# Designing an Antibody Fv Against a Hemerythrin-like Protein

Our target is the hemerythrin-like domain-containing protein from the Parcubacteria group, and our binder is an antibody Fv. Heavy-chain residues carry the prefix H:, light-chain residues L:, and numbering simply runs along each chain.

Target sequence: MSKAVAILMEEHQKILKVIQALLKQCDMVEKKGLVNLDFFAKAIDFIKNYADKFHHAKEEDILFVELNKDSAAMHCNPIQQMLYEHDLGRNCVKELEIGVKKNDPAKVLNGGRGYVNLLQQHIYKEDNILYPMADEALNNKAKNEILAKFEEVAKKYSETNKKYELFLNDL

Starting design: VH: EVQLLESGGGLVQPGGSLRLSCAASGFTLSKNNMAWVRQAPGKGLEWVSLLSDRGGAAYYADSVKGRFTISRDNSKNTLFLQMNRLRVEDTAVYFCVRNLMPVEDDEQLWGRGTLVTVSS VL: DIQMTQSPSTLSASVGDRVTMTCRASQTVNSWLAWYQQKPGKAPKLLIYQASSLESGIPSRFSGSGSGTEFTLTISSLQPDDVATYYCQQQYSLPTFGLGTKVEIK

Predicted complex (target, then binder):
């Protein structure tokens, strides 16, 4: 397992922790009609910035770019499907955000549970299928270039990500 | 006033090219996912292409990948489908669709369609 | 590519009948399934999204159910205006449609 893939898989564990908390809060909305506005605002912020602008952007702009090169020995190309699932997730977050802003439990449930169900399966497919395929398809030069670019992104987001470590600790 | 209007369909020979346009009015096209869906005469619906509202990621059905290109011009609020190396089986009514991918409260919207006939 | 199989291909019923049609996916689509109505010469109209959510403006006699690979569209009391072809579409992966169920009145 390359160091670059290991970094992405560690980030997945943080995302999974947040979406588990999101699912529990969706259950509370359904059972009691209570929308915990503070939690949902923080969860949406995490999803939009950590899961999307930090994590998925590294996949879309760095990893998937390298995997689409002819030098990568990929039998099937799952990347179009993974990109589509990222966009579907973004749409779930938009509905969730609107539901929170309008205090609309139905939109909170539809967006929140939609996101949880999508991302759990998405992460499973990446961790167990795509990332192992990527490690086999990429040569060491490509892996080193990816890692260097991930480290540049990590530096860019270092202060922002401290906020999310605090959020994760409070879950 | 919210509508989609397709144009650019017509008769073309196999191997030819055609560019479809879809003019959006009453909403901002770039804030919505946009798609092309086609229907051959007497046949069912087939998704062709999707352009996401984020960064302009483009998706294609296997039957058209490498031949068709979806794009938009935000200054004209217009979606395009460039169709190259056309085949007889591309003959269909082509619909422009707002929000084929599930979204929040913005309603799904379909144009009236434009007919493309690929025949020698 | 997720294949969508609709049955029956054609359905004949009387006004007032309860009408049920099915859609089967070749692999799980969770609840990311839509139902469309299309009348001849018209664009399709979205009826149901996310398996069971009724689109705004659609009559309550339409309902959807199911998850995973098996889905059902039900018209509780068939009306003359419901004569159309009905398509399911999965939205979990790159979109695919079923071949349609044509509903006719006897």
């Amino acid at each position: 397992m390359s160091k670059a893939v290991a970094i992405l898989m560690e980030e997945h564990q943080k995302i999974l922790k947040v979406i588990q908390a999101l699912l529990k809060q969706c259950d509370m909305v359904e059972k009691k009609g209570l929308v915990n506005l503070d939690f949902f605002a923080k969860a949406i912020d995490f999803i939009k910035n950590y899961a999307d602008k930090f994590h998925h952007a590294k996949e879309e702009d760095i990893l998937f770019v390298e995997l689409n090169k002819d030098s990568a020995a990929m039998h099937c190309n799952p990347i179009q499907q993974m990109l589509y699932e990222h966009d579907l997730g973004r749409n779930c977050v938009k509905e969730l955000e609107i539901g929170v802003k309008k205090n609309d439990p139905a939109k909170v449930l539809n967006g929140g549970r939609g996101y949880v169900n999508l991302l759990q399966q998405h992460i499973y497919k990446e961790d167990n299928i795509l990332y192992p395929m990527a490690d086999e398809a990429l040569n060491n030069k490509a892996k080193n270039e990816i890692l260097a670019k991930f480290e540049e992104v990590a530096k860019k987001y270092s202060e922002t990500n401290k906020k999310y470590e605090l959020f994760l600790n409070d879950l | 006033e919210v509508q989609l209007l397709e144009s650019g369909g017509g008769l073309v020979q196999p191997g030819g090219s055609l560019r479809l346009s879809c003019a959006a009015s009453g909403f901002t096209l770039s804030k919505n996912n946009m798609a092309w869906v086609r229907q051959a005469p007497g046949k069912g619906l087939e998704w062709v292409s999707l352009l996401s509202d984020r960064g302009g990621a483009a998706y294609y059905a296997d039957s058209v990948k490498g031949r068709f290109t979806i794009s938009r011009d935000n200054s004209k609020n217009t979606l395009f489908l460039q169709m190259n190396r056309l085949r007889v089986e591309d003959t269909a009514v082509y619909f422009c669709v707002r929000n084929l991918m599930p979204v929040e409260d913005d309603e799904q919207l379909w144009g009236r369609g434009t007919l493309v006939t690929v025949s020698s | 590519d997720i294949q969508m199989t609709q049955s029956p291909s054609t359905l004949s019923a009387s006004v007032g009948d309860r009408v049920t049609m099915t859609c089967r996916a070749s692999q799980t689509v969770n609840s990311w399934l839509a139902w469309y109505q299309q009348k001849p010469g018209k664009a399709p109209k979205l009826l149901i999204y996310q398996a069971s959510s009724l689109e705004s403006g659609i009559p309550s006699r339409f309902s959807g159910s199911g998850s995973g690979t098996e889905f059902t569209l039900t018209i509780s009391s068939l009306q003359p205006d419901d004569v159309a072809t009905y398509y399911c579409q999965q939205q979990y992966s790159l979109p695919t449609f079923g071949l349609g169920t044509k509903v006719e009145i006897k």

Everything that follows, structures and binding changes alike, comes from a computational model judging predicted interfaces; nothing here is measured.

## CDR-L1, CDR-L3 and the heavy-chain edge

Trial 1 pairs two light-chain substitutions, L:Trp32 to Phe in CDR-L1 and L:Gln91 to His in CDR-L3. In the starting design, L:Trp32 packs against target Leu88 and Cys92, while L:Gln91 uses its backbone to hydrogen-bond target Tyr84. How does the pair do? It is predicted to be beneficial, and both substitutions enter the incumbent. L:Phe32 keeps its two neighbors and adds target Gly114 and Leu118. L:His91 keeps the backbone bond. Nearby, L:Ser53 takes over a hydrogen bond to target Asn110 that L:Gln50 gives up. A smaller aromatic ring may settle more fully among these mostly apolar residues, but the trial does not separate the two substitutions.

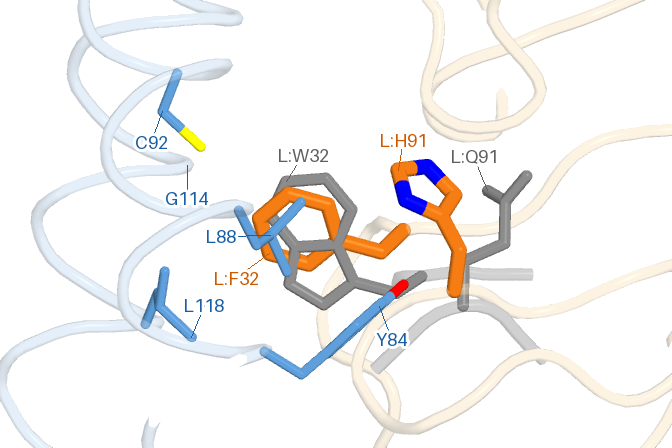
L:Trp32 to Phe and L:Gln91 to His, with the old side chains in gray, the new ones in orange, and target Tyr84, Leu88, Cys92, Gly114 and Leu118 in blue. Each close-up shows one of several predicted models, with close polar atoms joined by dashes; the discussion ignores those that don't recur across predictions.

Trial 2 brings three substitutions: H:Ala58 to Val in CDR-H2, L:Ser53 to Asp in CDR-L2 and L:Leu94 to Val in CDR-L3. H:Ala58 only grazes target Gln80. L:Ser53 hydrogen-bonds target Asn110. L:Leu94 packs on target Gln80 and Tyr84, and its backbone bonds target Gln81. The trio scores far below the incumbent, which stands. L:Asp53 still holds Asn110, but H:Val58 has no lasting contact, and L:Val94 merely brushes the residues that leucine covered. Valine's shorter side chain probably covers less of Tyr84, though the shared trial leaves the blame undivided.

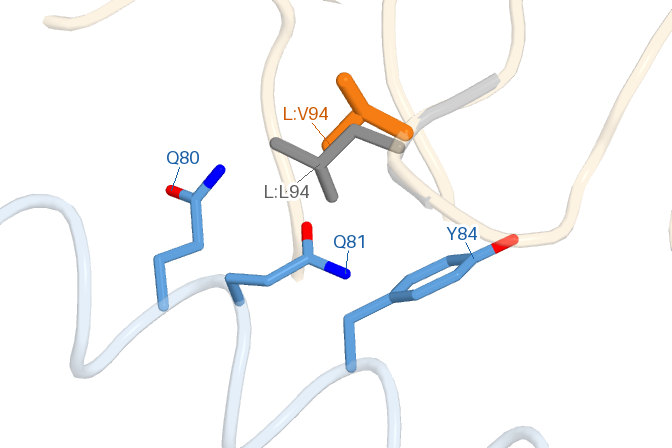
L:Leu94 to Val, beside target Gln80, Gln81 and Tyr84.

Trial 3 combines H:Val103 to Thr in CDR-H3 with L:Thr28 to Gln in CDR-L1. Both sit at the margins: H:Val103 lightly touches target Asn91, and L:Thr28 lightly touches target Gln121. The result underperforms the incumbent in silico, so neither is kept. H:Thr103 touches Asn91 much as valine did, and L:Gln28 finds nothing steady. Away from both sites, H:Arg54 loses a salt bridge with target Glu60. That loss may contribute, but the local contacts do not explain the drop.

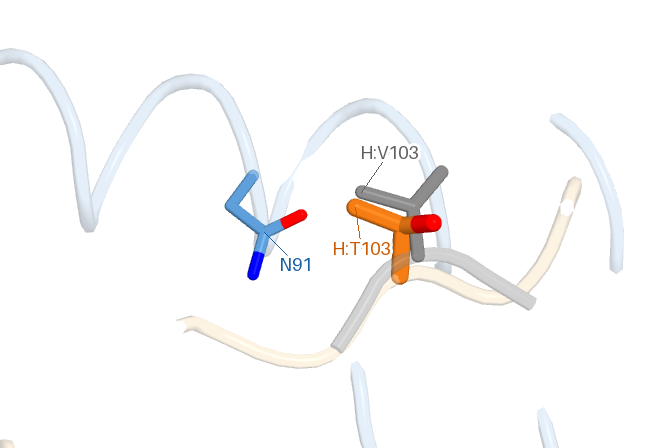
H:Val103 to Thr, beside target Asn91.

## The large side chains at the center

Trial 4 changes three big residues together: H:Tyr59 to Asp in CDR-H2, H:Met101 to Ser in CDR-H3 and L:Tyr92 to Gln in CDR-L3. H:Tyr59 is busy. It packs on target Gln80, Leu83, Tyr84 and Asp87, and its side chain hydrogen-bonds Asp87 as well as the backbone of Leu83 and Tyr84. H:Met101 packs on target Tyr84 and Leu88. L:Tyr92 packs on target Leu118 and hydrogen-bonds target Gln121. The predicted binding is much weaker, and the incumbent is unchanged. The model no longer places the variant reliably, so there are no new contacts to read. On the heavy chain, small polar side chains replace large ones that packed widely, which likely costs a good deal; the share of each substitution is unknown.

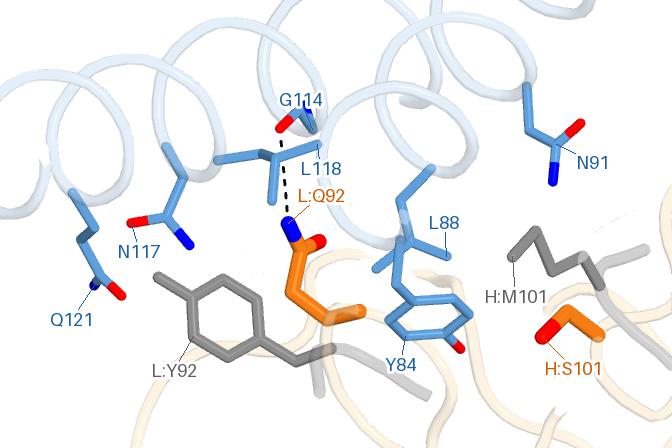
L:Tyr92 to Gln and H:Met101 to Ser, with target Tyr84, Leu88, Asn91, Gly114, Asn117, Leu118 and Gln121.

Trial 5 returns to the light chain with L:Phe32 to Leu and L:Gln50 to Tyr, the latter in CDR-L2. L:Phe32 packs on target Leu88, Cys92, Gly114 and Leu118. L:Gln50 packs on target Asn110 and hydrogen-bonds its backbone. Together the substitutions are predicted to be strongly deleterious, and both are dropped. L:Leu32 now reaches only Leu88. L:Tyr50 packs on target Glu95 and Asn110 but loses the hydrogen bond, and L:Ser53 loses its own bond to Asn110. Leucine is smaller than phenylalanine and has no ring, a plausible part of the cost, though tyrosine may share it.

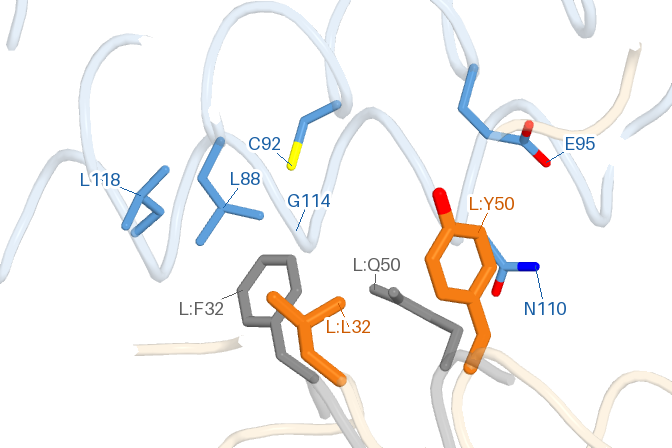
L:Phe32 to Leu and L:Gln50 to Tyr, with target Leu88, Cys92, Glu95, Asn110, Gly114 and Leu118.

Trial 6 is a single substitution, L:Tyr92 to Arg. The tyrosine packs on target Leu118 and hydrogen-bonds target Gln121. Arginine here is predicted to stabilize the complex, and it joins L:Phe32 and L:His91 in the incumbent. It keeps both of the old contacts and adds a salt bridge with target Glu85. There is a price, since target Lys125, another positive charge, lies close by, and L:Asn30 no longer packs on target Asn117. The likeliest reason for the gain is the new pairing of opposite charges, and because nothing else changes, the credit belongs to this substitution.

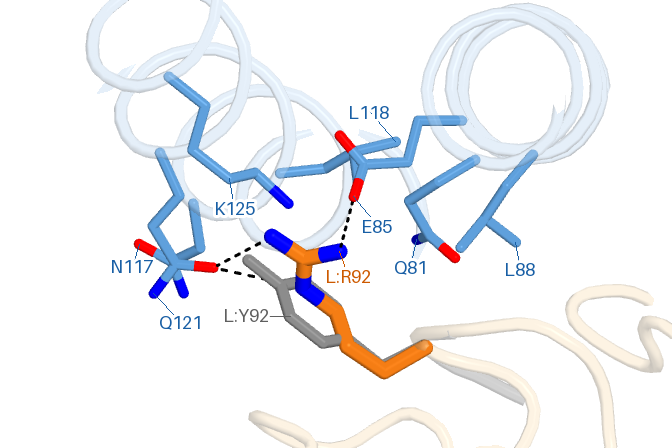
L:Tyr92 to Arg, with target Gln81, Glu85, Leu88, Asn117, Leu118, Gln121 and Lys125.

Trial 7 stays in CDR-H2, with H:Ser52 to Gly and H:Tyr59 to Lys. H:Ser52 only grazes target Asp87. H:Tyr59 still has its packing on Gln80, Leu83, Tyr84 and Asp87, along with its hydrogen bonds. One might wonder whether a positive charge near Asp87 could serve instead. The pair scores far below the incumbent, which stays as it is, and the predicted placement is too uncertain to yield contacts. Lysine's charge probably does not replace the tyrosine ring, although the glycine could also contribute.

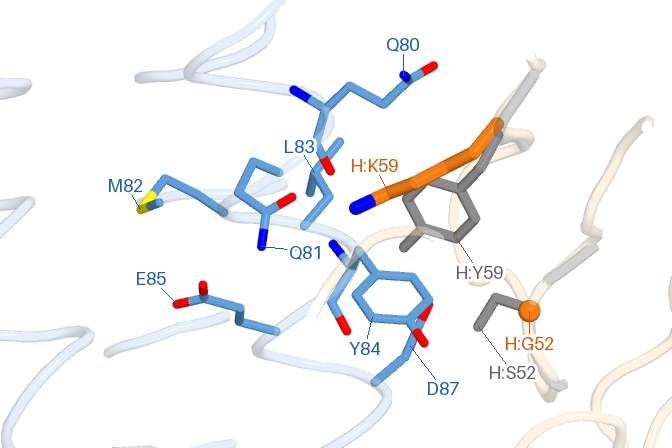
H:Tyr59 to Lys and H:Ser52 to Gly, laid onto the earlier design's pose, with target Gln80, Gln81, Met82, Leu83, Tyr84, Glu85 and Asp87.

## CDR-L3 and CDR-H2 around target Tyr84

Trial 8 is again a lone substitution, L:Ser93 to Pro in CDR-L3. The serine side chain hydrogen-bonds target Gln81, and its backbone bonds target Tyr84. Predicted binding is far weaker with proline, so serine stays. No trustworthy pose emerges, so the new contacts are unknown. Proline has no hydroxyl and stiffens the backbone, either of which could disturb those bonds.

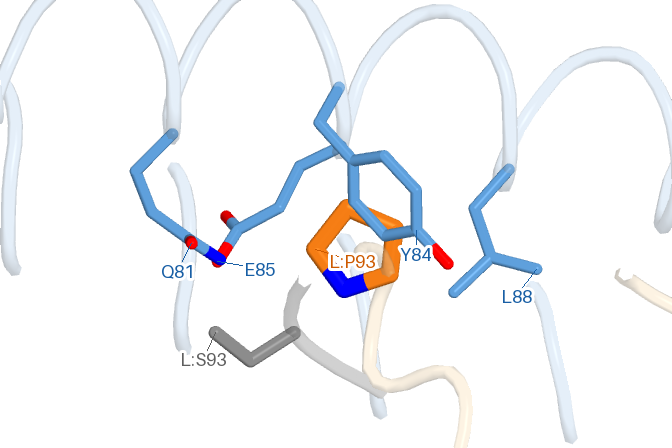
L:Ser93 to Pro, laid onto the earlier design's pose, with target Gln81, Tyr84, Glu85 and Leu88.

Trial 9 joins H:Tyr59 to Gln with L:Asn30 to Ala in CDR-L1. The tyrosine's contacts are those we have met, and L:Asn30 hydrogen-bonds target Gln121. The outcome is a large predicted loss, and the incumbent holds. Once more the model offers no dependable arrangement. Glutamine can still form hydrogen bonds but lacks an aromatic ring, and alanine cannot make a side-chain hydrogen bond. Either could matter, and the trial cannot say which matters more.

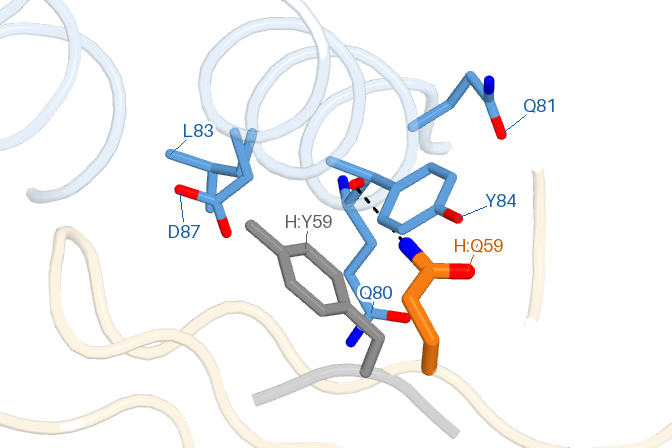
H:Tyr59 to Gln, with target Gln80, Gln81, Leu83, Tyr84 and Asp87.

Trial 10 gathers H:Arg54 to Tyr in CDR-H2, H:Met101 to Lys in CDR-H3 and L:Tyr49 to Leu in the light-chain framework. H:Arg54 packs on target Arg90 despite their like charges. H:Met101 packs on target Tyr84, Leu88 and Asn91. L:Tyr49 just touches target Lys107 and Asn110. This trio is predicted to destabilize the complex severely, and none of it is carried forward. Its pose, too, is unreliable. A charged lysine is a likely misfit where methionine packs beside Leu88, but three substitutions share the result.

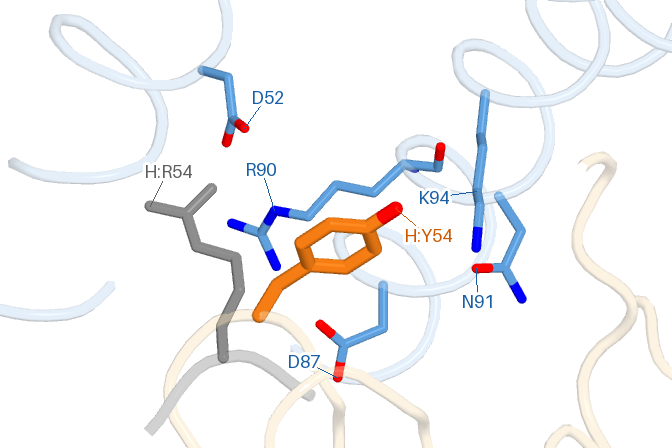
H:Arg54 to Tyr, laid onto the earlier design's pose, with target Asp52, Asp87, Arg90, Asn91 and Lys94.

Trial 11 tests H:Ser52 to Ile, L:Ser53 to Asn and L:His91 to Gln. H:Ser52 grazes target Asp87, L:Ser53 hydrogen-bonds target Asn110, and L:His91 bonds target Tyr84 through its backbone. The set lands far below the incumbent, and all three originals remain. This time the contacts can be read. H:Ile52 packs on Asp87, L:Asn53 bonds target Glu95 instead of Asn110, and L:Gln91 retains the backbone bond. Meanwhile L:Gln50 loses its contacts with Asn110, and L:Phe32 loses Leu118. An apolar isoleucine against a charged aspartate is a poor match and may be part of the problem.

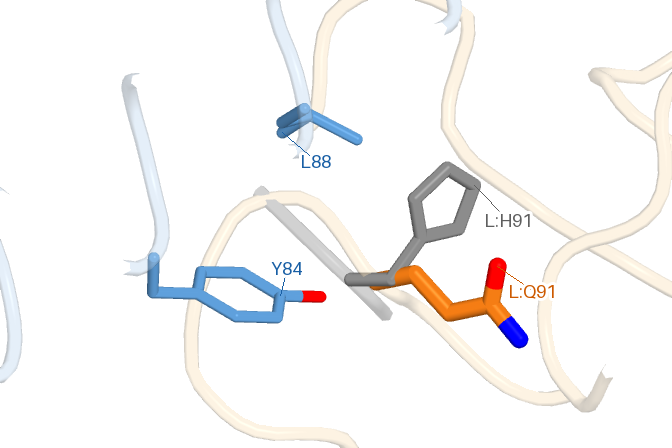
L:His91 to Gln, with target Tyr84 and Leu88.

## CDR-H3, the L:32 site and the outer CDR-H2

Trial 12 pairs H:Glu104 to Tyr in CDR-H3 with L:Phe32 to Trp. H:Glu104 forms a salt bridge with target Lys94 and packs on it, but also lies near target Glu95, a like charge. L:Phe32 packs on Leu88, Cys92, Gly114 and Leu118. The pair is predicted to be deleterious, and the incumbent keeps both residues. H:Tyr104 packs on and hydrogen-bonds Glu95, while L:Trp32 touches the same four residues as phenylalanine. Losing the opposite-charge pairing with Lys94 is one likely cause, but the tryptophan is not cleared.

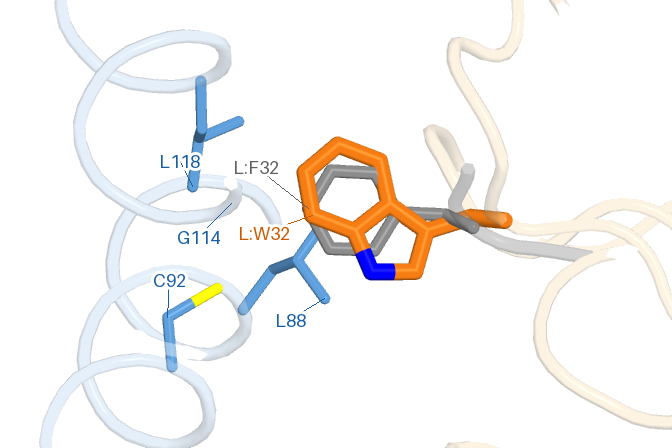
L:Phe32 to Trp, with target Leu88, Cys92, Gly114 and Leu118.

Trial 13 makes one quiet swap, H:Leu50 to Ile in CDR-H2. The leucine lightly touches target Tyr84. Isoleucine scores below it, and leucine stays. The new residue touches Tyr84 just as lightly. Elsewhere H:Asp105 gains a salt bridge with target Lys107, while L:Asn30 loses its hydrogen bond to Gln121. The two side chains are equal in size and differ only in shape, so the contacts leave the drop largely unexplained.

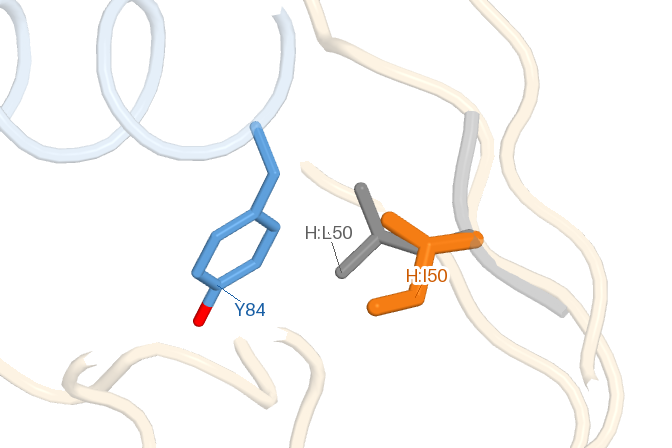
H:Leu50 to Ile, beside target Tyr84.

Trial 14 revisits CDR-L3 with L:Arg92 to Gln and L:Leu94 to Thr. L:Arg92 holds its salt bridge with target Glu85, packs on Leu118 and bonds Gln121. L:Leu94 packs on Gln80 and Tyr84. The double substitution underperforms by a wide margin in silico, and the incumbent is untouched. L:Gln92 only skims Tyr84, Leu88 and Leu118, and L:Thr94 only skims Gln81 and Tyr84. Neutral glutamine cannot form the salt bridge with Glu85, which probably hurts, while the smaller threonine may add to the loss.

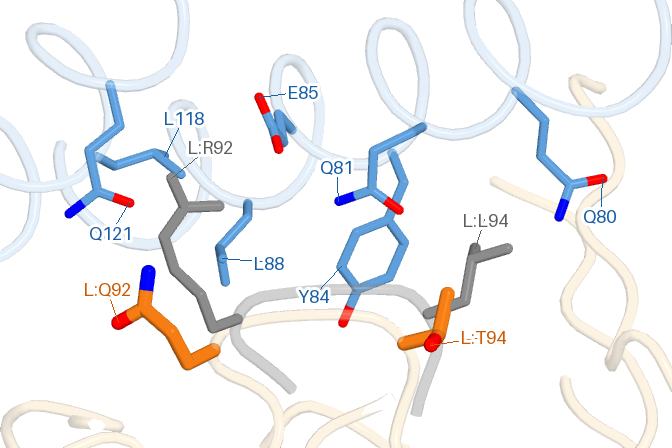
L:Arg92 to Gln and L:Leu94 to Thr, with target Gln80, Gln81, Tyr84, Glu85, Leu88, Leu118 and Gln121.

Trial 15 combines H:Ala58 to Gly with L:Phe32 to Leu. H:Ala58 barely meets target Gln80, whereas L:Phe32 has its full set of packing partners. Predicted binding is weaker, and neither substitution is adopted. H:Gly58 still brushes Gln80. L:Leu32 packs only on Leu88, and both L:Gln50 and L:Ser53 lose their bonds to Asn110. The smaller, ringless leucine again looks the likelier culprit, without proof that glycine is harmless.

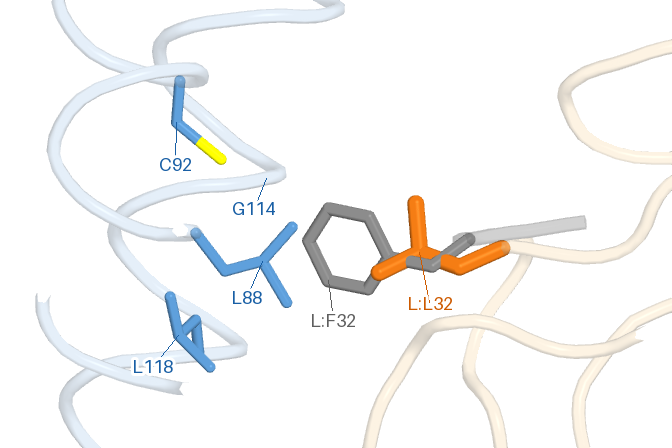
L:Phe32 to Leu, with target Leu88, Cys92, Gly114 and Leu118.

Trial 16 brings H:Asn33 to Asp in CDR-H1, H:Ala57 to Arg in CDR-H2 and L:Leu94 to Pro in CDR-L3. H:Asn33 grazes target Asn91, H:Ala57 grazes target Asp87, and L:Leu94 packs on Gln80 and Tyr84. The trio outperforms the incumbent in silico, and all three substitutions are kept. H:Asp33 now hydrogen-bonds Asn91. H:Arg57 forms salt bridges with target Glu60 and Asp87 and packs on Leu83, though target Arg90 is an unfriendly neighbor. L:Pro94 still packs on Tyr84. H:Asp105 also pairs with Lys107, while H:Tyr59 gives up its packing on Gln80. Arginine's attraction to two acidic residues is the most natural explanation, but the gain belongs to the set.

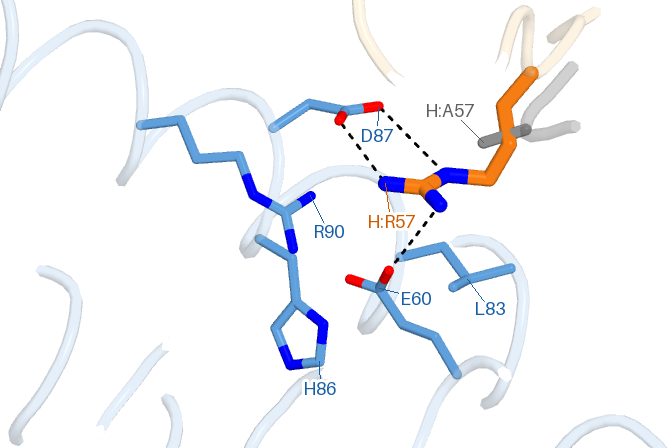
H:Ala57 to Arg, with target Glu60, Leu83, His86, Asp87 and Arg90.

## The best design and what this target wants

The overall best is the design from trial 16, with H:Asp33, H:Arg57, L:Phe32, L:His91, L:Arg92 and L:Pro94. Its predicted binding is far stronger than that of the starting design.

Best design: VH: EVQLLESGGGLVQPGGSLRLSCAASGFTLSKNDMAWVRQAPGKGLEWVSLLSDRGGRAYYADSVKGRFTISRDNSKNTLFLQMNRLRVEDTAVYFCVRNLMPVEDDEQLWGRGTLVTVSS VL: DIQMTQSPSTLSASVGDRVTMTCRASQTVNSFLAWYQQKPGKAPKLLIYQASSLESGIPSRFSGSGSGTEFTLTISSLQPDDVATYYCQQHRSPPTFGLGTKVEIK

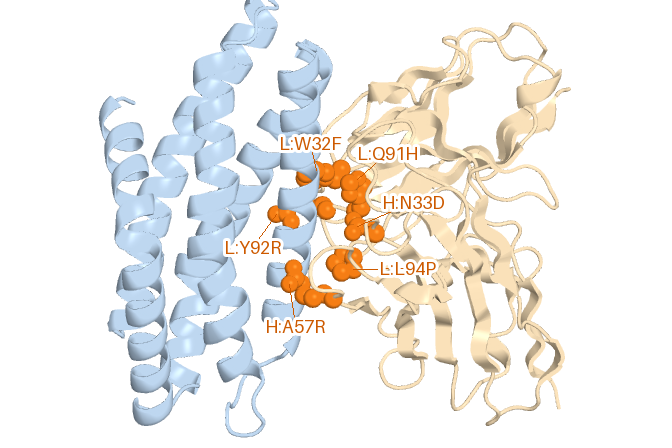
The whole final complex, with the target in pale blue, the binder in pale orange, and the side chains that differ from the start as orange spheres.

What do the predictions favor? First, a well-filled center around target Tyr84 and Leu88. H:59 favors tyrosine, which combines packing with hydrogen bonds; aspartate, lysine and glutamine all appear in heavily losing trials, though always with companions. H:101 favors methionine over serine or lysine, with the same caveat. At L:32, phenylalanine is the best supported choice. Leucine loses packing in both of its trials, and tryptophan keeps the contacts but gains nothing in its shared trial.

Second, positive charge facing the target's acidic residues. Arginine at L:92, near Glu85, has the clearest support because it was tried alone. Arginine at H:57, near Glu60 and Asp87, is promising but arrived with two other substitutions. Charge does not replace shape, however: lysine at H:59 sits in a losing pair.

Third, restraint in the supporting loops. L:93 favors serine and disfavors proline, and H:50 favors leucine over isoleucine, both from lone substitutions. One position along, L:94 accepts leucine or proline, which pack on Tyr84, while valine and threonine touch it only lightly in losing trials. Glutamine at L:50 and serine at L:53 are worth keeping for their bonds to Asn110, though no trial isolates either.

The things to avoid, then, are shrinking the central side chains, placing apolar bulk against Asp87, and judging a substitution by its contacts alone, since H:Leu50 to Ile keeps its local contact and still scores lower.